Substitutions in a minibinder against a uracil DNA glycosylase superfamily protein

The target is a uracil DNA glycosylase superfamily protein from Alphaproteobacteria.

Target sequence: MAALTRYVEKLRAAGEGFVPDFDPLDGGVDARALFLLEKPGPMTDAEGTKRVGSGFISRDNDDPTAEAIFTFMDEAGWDRRETLLWNVMPWWNGRVKFDAAERRRGLATLGELRALLPRLETVVFVGGQAARAKPLVENWGVRILECAHPSARVRNLFPEKFARIPVVWKDARLGSKSNSGAEI

Starting binder sequence: MTDEEIYEKSERIYATLPSKTDKEEIRAILNELESLLMAIPKKNGRLSVFILQLYGKVVKRLMEL

A model of the two together, with the target as the first chain:
């Protein structure tokens, strides 16, 4: 945990925006699987003005996406100490979009995170925006899977994609080589 | 443990945190909060967020010592 704490403090010092902490109940540096979303949601911001968040990226947050993550991790049979949740873009900059320079800086920080995860075997991209980072991760020597975002929007508009999320996460846990990357 | 028992323990930690100055005692509080989060029998986002917010305050306190 100390290494990830220093990593987050470095991100905060860069002044790009709000950066949540890693979930203390997840795997930390011992994680075997990294689940990457696009960017922090408002429920991660402990200093939010409309609704105060937890300060963590966590399946225990009080929102429909976190509830789905909690449920799907349980359905897939993951020990949470083997998992880690994070974002490709680790800060909330207050806007809908990131410019190209921000994206490059975010991807550089994702590369730095890789060095802190010596036991990492699998990366799951969660949502199409997160999957845009796939070229960076292809060089990490890990298995890569992709799935839809577990949001209420995806549940309502694309229920078949939503229903496949726990199937993909179970495949990630079982570690089959035949499951690597095929569902792009 | 019931949600009410978990909340009551968490609230007692919150209420007494300002008086804590020993690093080992504060580290023990972090372990207790982790155990309380794991003890929630069903997904309860309001309770879990309360405990996570408290966890963050305890970590900040530890870093200041």
């Amino acid at each position: 945990m100390a290494a990830l704490t220093r990593y987050v403090e470095k991100l905060r010092a860069a002044g790009e925006g709000f950066v949540p902490d890693f979930d203390p109940l997840d795997g930390g540096v011992d994680a075997r699987a990294l689940f990457l979303l696009e960017k922090p949601g408002p429920m991660t911001d402990a200093e939010g003005t409309k609704r105060v968040g937890s300060g963590f990226i966590s399946r225990d947050n009080d929102d429909p996406t976190a509830e789905a993550i909690f449920t799907f991790m349980d359905e897939a049979g993951w020990d949470r100490r083997e998992t880690l949740l994070w974002n490709v873009m680790p800060w909330w900059n207050g806007r809908v979009k990131f410019d190209a320079a921000e994206r490059r800086r975010g991807l550089a920080t994702l590369g730095e995170l890789r060095a802190l995860l010596p036991r990492l075997e699998t990366v799951v991209f969660v949502g199409g925006q997160a999957a845009r980072a796939k070229p960076l991760v292809e060089n990490w020597g890990v298995r890569i899977l992709e799935c839809a975002h577990p949001s209420a929007r995806v549940r309502n508009l694309f229920p078949e994609k939503f229903a496949r999320i726990p199937v993909v996460w179970k495949d990630a846990r079982l570690g089959s080589k035949s499951n690597s990357g095929a569902e792009i | 443990m019931t949600d009410e028992e978990i909340y009551e323990k968490s609230e007692r930690i919150y209420a007494t945190l300002p008086s804590k100055t020993d690093k080992e005692e504060i580290r023990a509080i972090l372990n207790e909060l982790e155990s309380l989060l794991m003890a929630i029998p069903k997904k309860n986002g309001r309770l879990s967020v309360f405990i996570l917010q408290l966890y963050g305050k305890v970590v900040k306190r530890l870093m200041e010592l």

All structures and effects described here come from computational prediction, and none has been measured.

The first mutant carries I13V, which is predicted to help binding. Position 13 lies in the binder's first helix and makes no stable contact with the target as either isoleucine or valine. Elsewhere, binder M63 comes to rest against target T5, while binder S48 loses its hydrogen bond to the backbone of target D60 and binder Q53 stops packing against target S54. The smaller side chain may let the helices settle differently, but the contacts offer no direct explanation. I13V is carried forward.

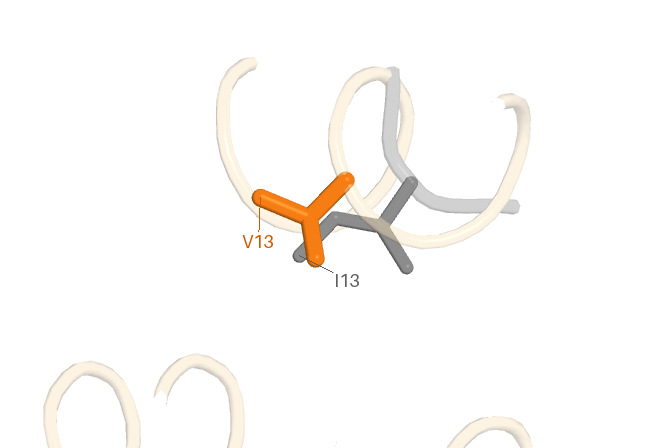
Binder substitution I13V, with no target residue near enough to draw; close-ups show the old side chain in gray, the new one in orange and target residues in blue. Each close-up shows one of several predicted models, with close polar atoms joined by dashes; the text counts only contacts that most of the models share.

With V49I, the modelled complex is much looser than with the best design so far. Valine and isoleucine at this position in the third helix both lie against target loop residues S54, N61 and D62, so no partner is gained or lost. One possible reading is that valine already fills the space and an extra carbon crowds it. V49 is retained.

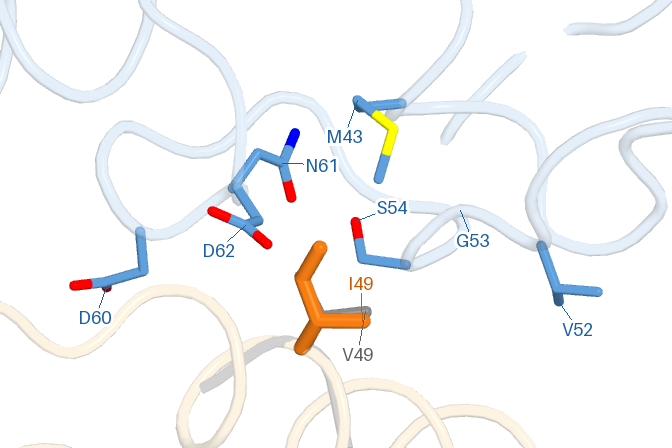
Binder substitution V49I, with surrounding target residues including S54, N61 and D62.

The next mutant, S48D/Q53N, is predicted to bind far more weakly, and it cannot be placed on the target with confidence. In the unmodified third helix, S48 touches target D60 and Q53 hydrogen bonds to the backbone of target V52 and G53. Aspartate would put a negative charge beside D60, and the shorter asparagine may fall short of the backbone. Either could be responsible, and neither is kept.

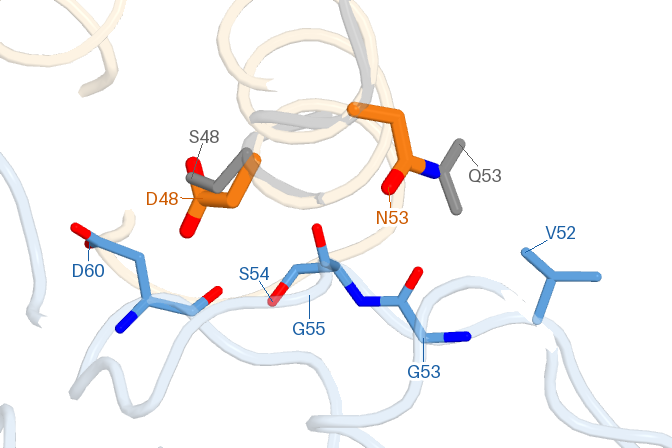
Binder substitutions S48D/Q53N laid onto the earlier design's pose, near target V52, G53, S54 and D60.

Y55H/G56A, also in the third helix, greatly hurts predicted binding. Binder Y55 lies against both P24 and F56 of the target, whereas histidine reaches only P24. Alanine at binder position 56 does meet target F56, which glycine only grazes, but binder V49 loses contact with target N61 and binder Q53 loses its hydrogen bond to target V52. The smaller, more polar ring may cover this hydrophobic patch poorly, or the added methyl group may push the helix away. The pair is dropped.

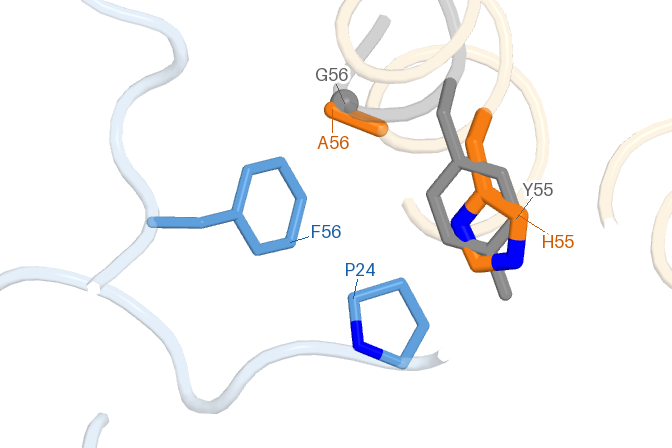
Binder substitutions Y55H/G56A beside target P24 and F56.

The complex bearing K43Y is expected to be tighter than that of the best design so far. In the loop before the binder's third helix, lysine lies along target E67 and F70 and hydrogen bonds to the backbone of D60 and N61. Tyrosine keeps the E67 and F70 contacts, packs against D60, and hydrogen bonds to the backbone of N61 and D63. Its rigid ring probably offers a broader packing surface while still placing a polar tip at the target loop. K43Y is carried forward.

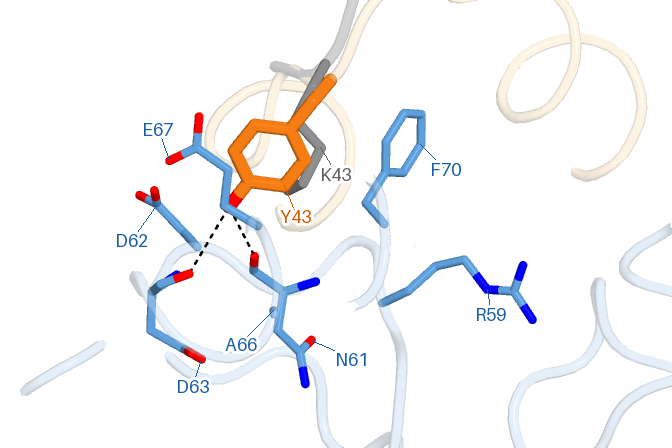
Binder substitution K43Y among target residues including N61, D63, E67 and F70.

For L52I, the prediction is a large loss of binding, with no reliable placement of the binder. L52, in the third helix, nestles against target P24, S54 and F56. Isoleucine is equally large and similarly hydrophobic but branches closer to the backbone, which suggests that this site depends on side-chain shape. L52 stays.

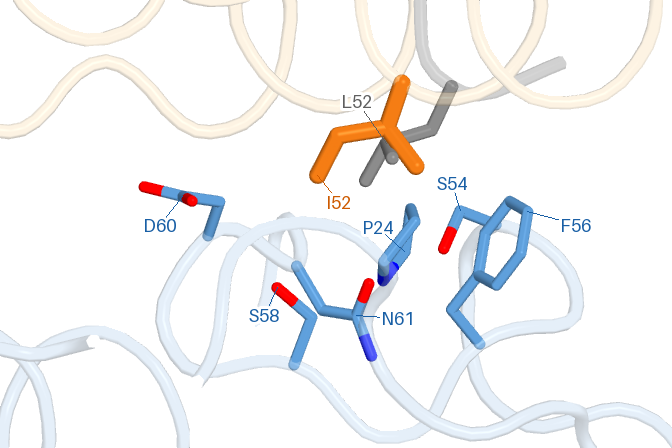
Binder substitution L52I, with nearby target residues including P24, S54 and F56.

S48F/Q53E strongly impairs predicted binding and leaves the binding mode uncertain. The small S48 sits against target D60, where a phenyl ring may not fit. Q53 hydrogen bonds to the backbone of target G53, and glutamate, although the same length, lacks the amide that can donate such a bond. Both positions again change together, so their effects cannot be separated, and the mutant is discarded.

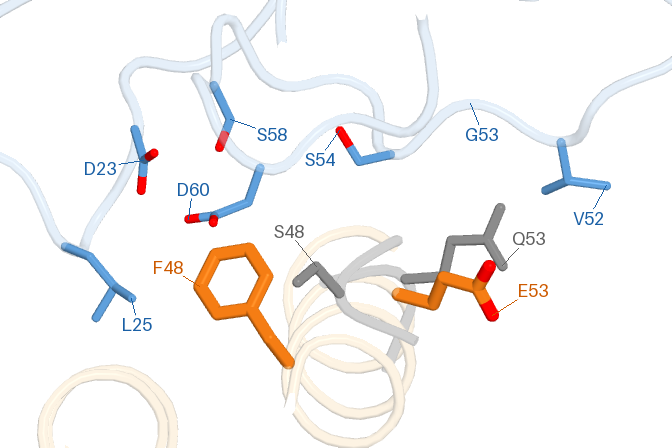
Binder substitutions S48F/Q53E, with nearby target residues including V52, G53, S54 and D60.

With R27I, the computed complex is about as tight as with the best design so far. Neither arginine nor isoleucine at this position in the second helix contacts the target consistently, which is in keeping with the lack of effect. The substitution is not adopted.

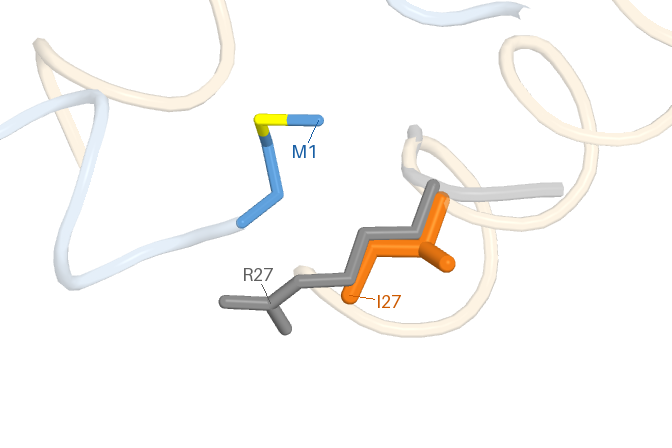
Binder substitution R27I, with target M1 nearby.

E64K likewise makes little difference to predicted binding. Position 64, at the end of the third helix, has no lasting contact with the target whichever charge it carries. A salt bridge appears elsewhere, between binder E34 and target R81, but brings no evident benefit. E64 is retained.

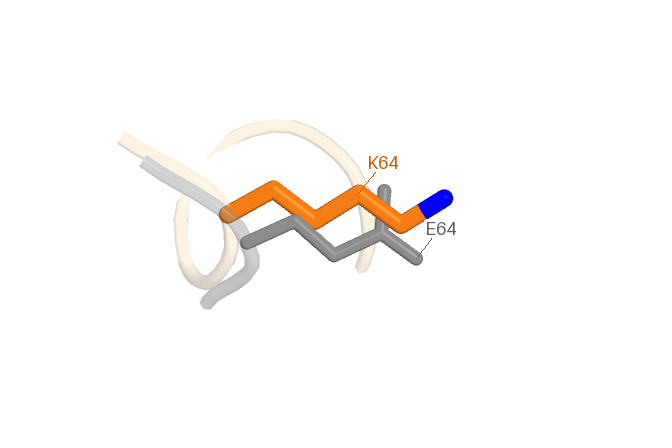
Binder substitution E64K, with no target residue close enough to be drawn.

The double substitution K42G/V59K helps binding in the model. Binder loop position 42 only brushes target F70, as lysine or as glycine. In the third helix, V59 has no steady partner, whereas K59 packs against target T5, hydrogen bonds to it and forms a salt bridge with target D21. These new contacts are a plausible source of the gain, but glycine may also ease the turn of the loop, and neither substitution is tested alone. Both are carried forward.

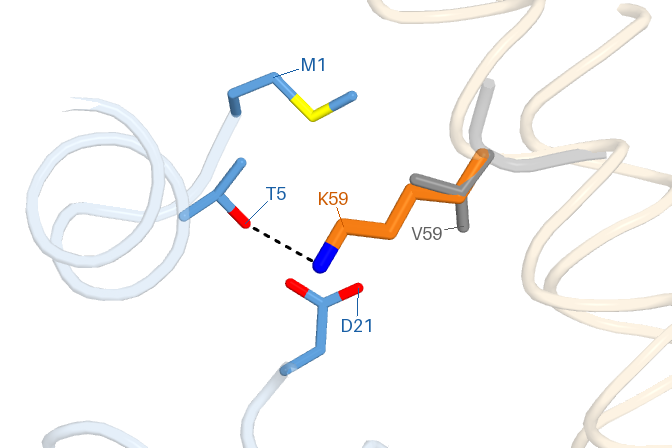
Binder substitution V59K beside target M1, T5 and D21.

The complex bearing E34L is likely no tighter or looser than that of the best design so far. E34, in the second helix, rests against target L25, and leucine touches both L25 and P24. A hydrophobic side chain would seem to suit these neighbors, yet the added contact yields no clear gain, perhaps because glutamate's aliphatic portion already packs adequately. E34 remains.

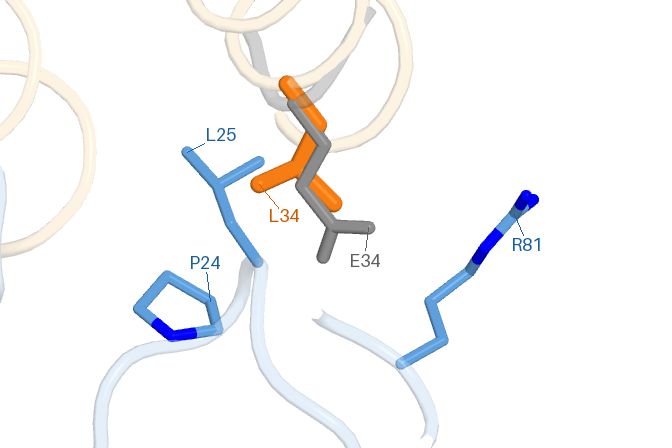
Binder substitution E34L near target P24, L25 and R81.

Predicted binding weakens with G42Q/L62Y. Glutamine in the binder loop skims target F70 just as glycine does, and position 62 in the third helix stays clear of steady target contact as leucine or tyrosine. The neighboring binder M63, however, loses contact with target E9. The loop may prefer glycine, or tyrosine may disturb the end of the helix, but the contacts do not settle the cause. Neither substitution is kept.

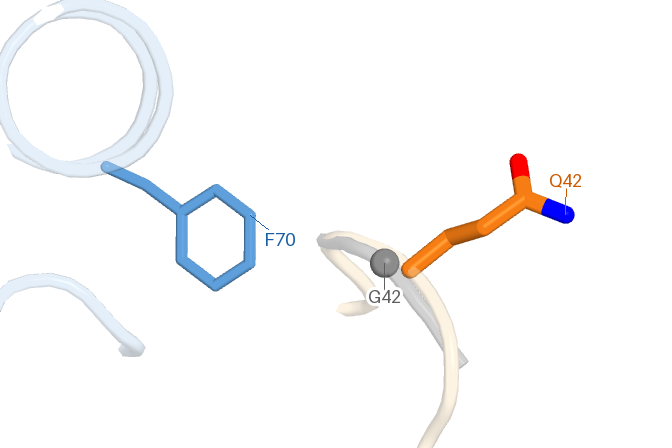
Binder substitution G42Q beside target F70.

M38E/K59M is about neutral for predicted binding. In the second helix, M38 packs against target L25 and R80, while glutamate keeps L25 and trades the R80 contact for a salt bridge with R81. At binder position 59, methionine gives up lysine's interactions with target T5 and D21 and lies against F56 instead, and binder M63 also loses contact with T5. Gains and losses may cancel, so this does not show that either position is unimportant. M38 and K59 are retained.

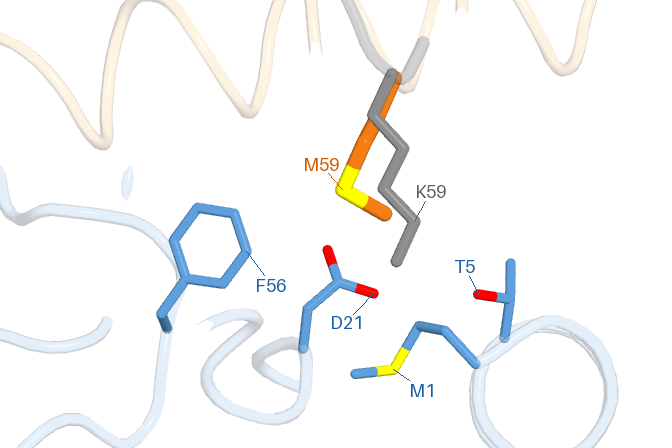
Binder substitution K59M among target M1, T5, D21 and F56.

With G45R, the complex is expected to be far looser than with the best design so far. G45, at the start of the third helix, lies just at the edge of contact with target D60, N61 and D62. Arginine hydrogen bonds to the backbone of target R59 and N61, forms a salt bridge with D60, and packs against D60, E67 and F70. However, the binder shifts on the target. Its V49 and L52 now touch D60, while Y43 loses its D60 contact and its hydrogen bonds to N61 and D63. Arginine appears to compete for the site that tyrosine occupies, and G45 stays.

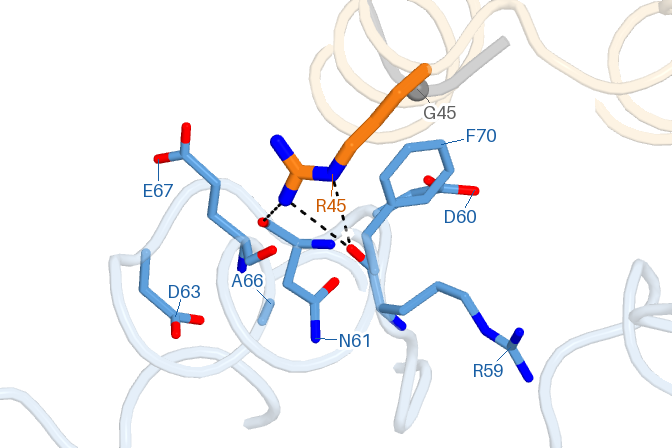
Binder substitution G45R, with the old binder laid onto the new pose, near target residues including R59, D60, N61, E67 and F70.

The Y43N mutant is predicted to bind much more weakly. Asparagine in the binder loop keeps only the contact with target F70, giving up tyrosine's packing against D60 and E67 and its hydrogen bonds to the N61 and D63 backbone. Since lysine also reaches the target backbone from this position, asparagine is probably too short to span the site. Y43 is retained.

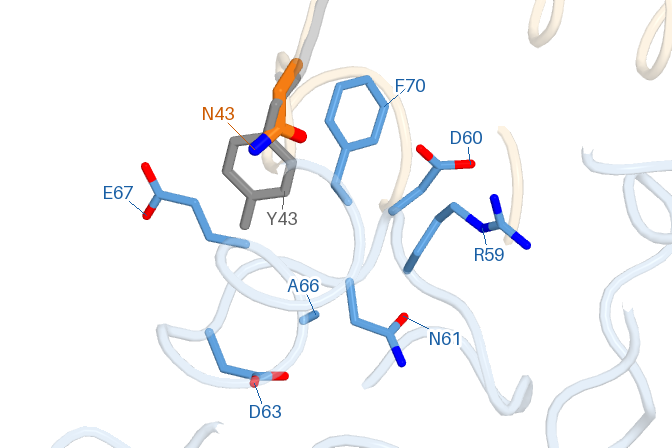
Binder substitution Y43N among target residues including D60, N61, D63, E67 and F70.

The best design overall carries I13V/K42G/K43Y/V59K. It is predicted to bind far better than the starting design, and its interface is modelled with confidence.

Final binder sequence: MTDEEIYEKSERVYATLPSKTDKEEIRAILNELESLLMAIPGYNGRLSVFILQLYGKVKKRLMEL

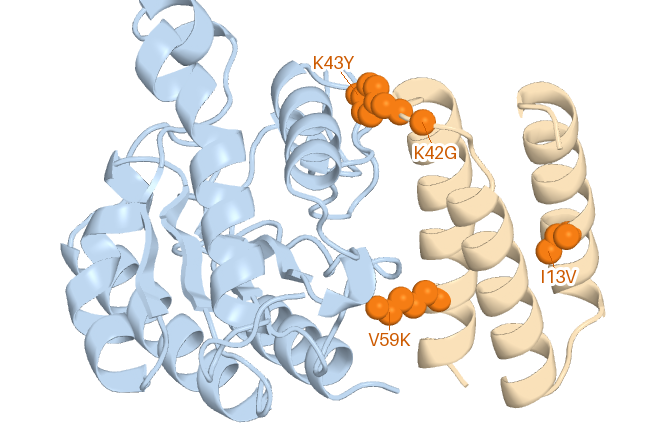
The final complex, with the target in pale blue, the binder in pale orange and the side chains that differ from the start as orange spheres.

Against this target, the predictions favor a binder whose third helix fits closely along the target loop from V52 to D63 and the adjoining P24. The preferred binder residues are valine at 49, against target S54, N61 and D62, and leucine at 52, against P24, S54 and F56. Even isoleucine is poorly tolerated at either. At binder position 43, a long side chain that both packs against target E67 and F70 and hydrogen bonds to the loop backbone is favored, with tyrosine ahead of lysine and well ahead of asparagine. Position 45 is best left as glycine, since arginine displaces the binder despite its many contacts.

Evidence from paired substitutions, which is less specific, supports keeping a small, uncharged S48 beside target D60, the Q53 amide for the backbone of target V52 and G53, and Y55 with G56 at the hydrophobic patch formed by target P24 and F56. Glycine at binder position 42 is favored together with lysine at 59, which reaches target T5 and D21, although methionine at 59 does about as well when accompanied by M38E. Binder E34, L37 and M38 cover target L25, M63 meets the target's N-terminal region, and V13 is preferred despite lying outside the interface. Positions 27, 34 and 64 tolerate the replacements tried. What the predictions chiefly disfavor is added bulk, altered branching or shortened reach along the central target loop.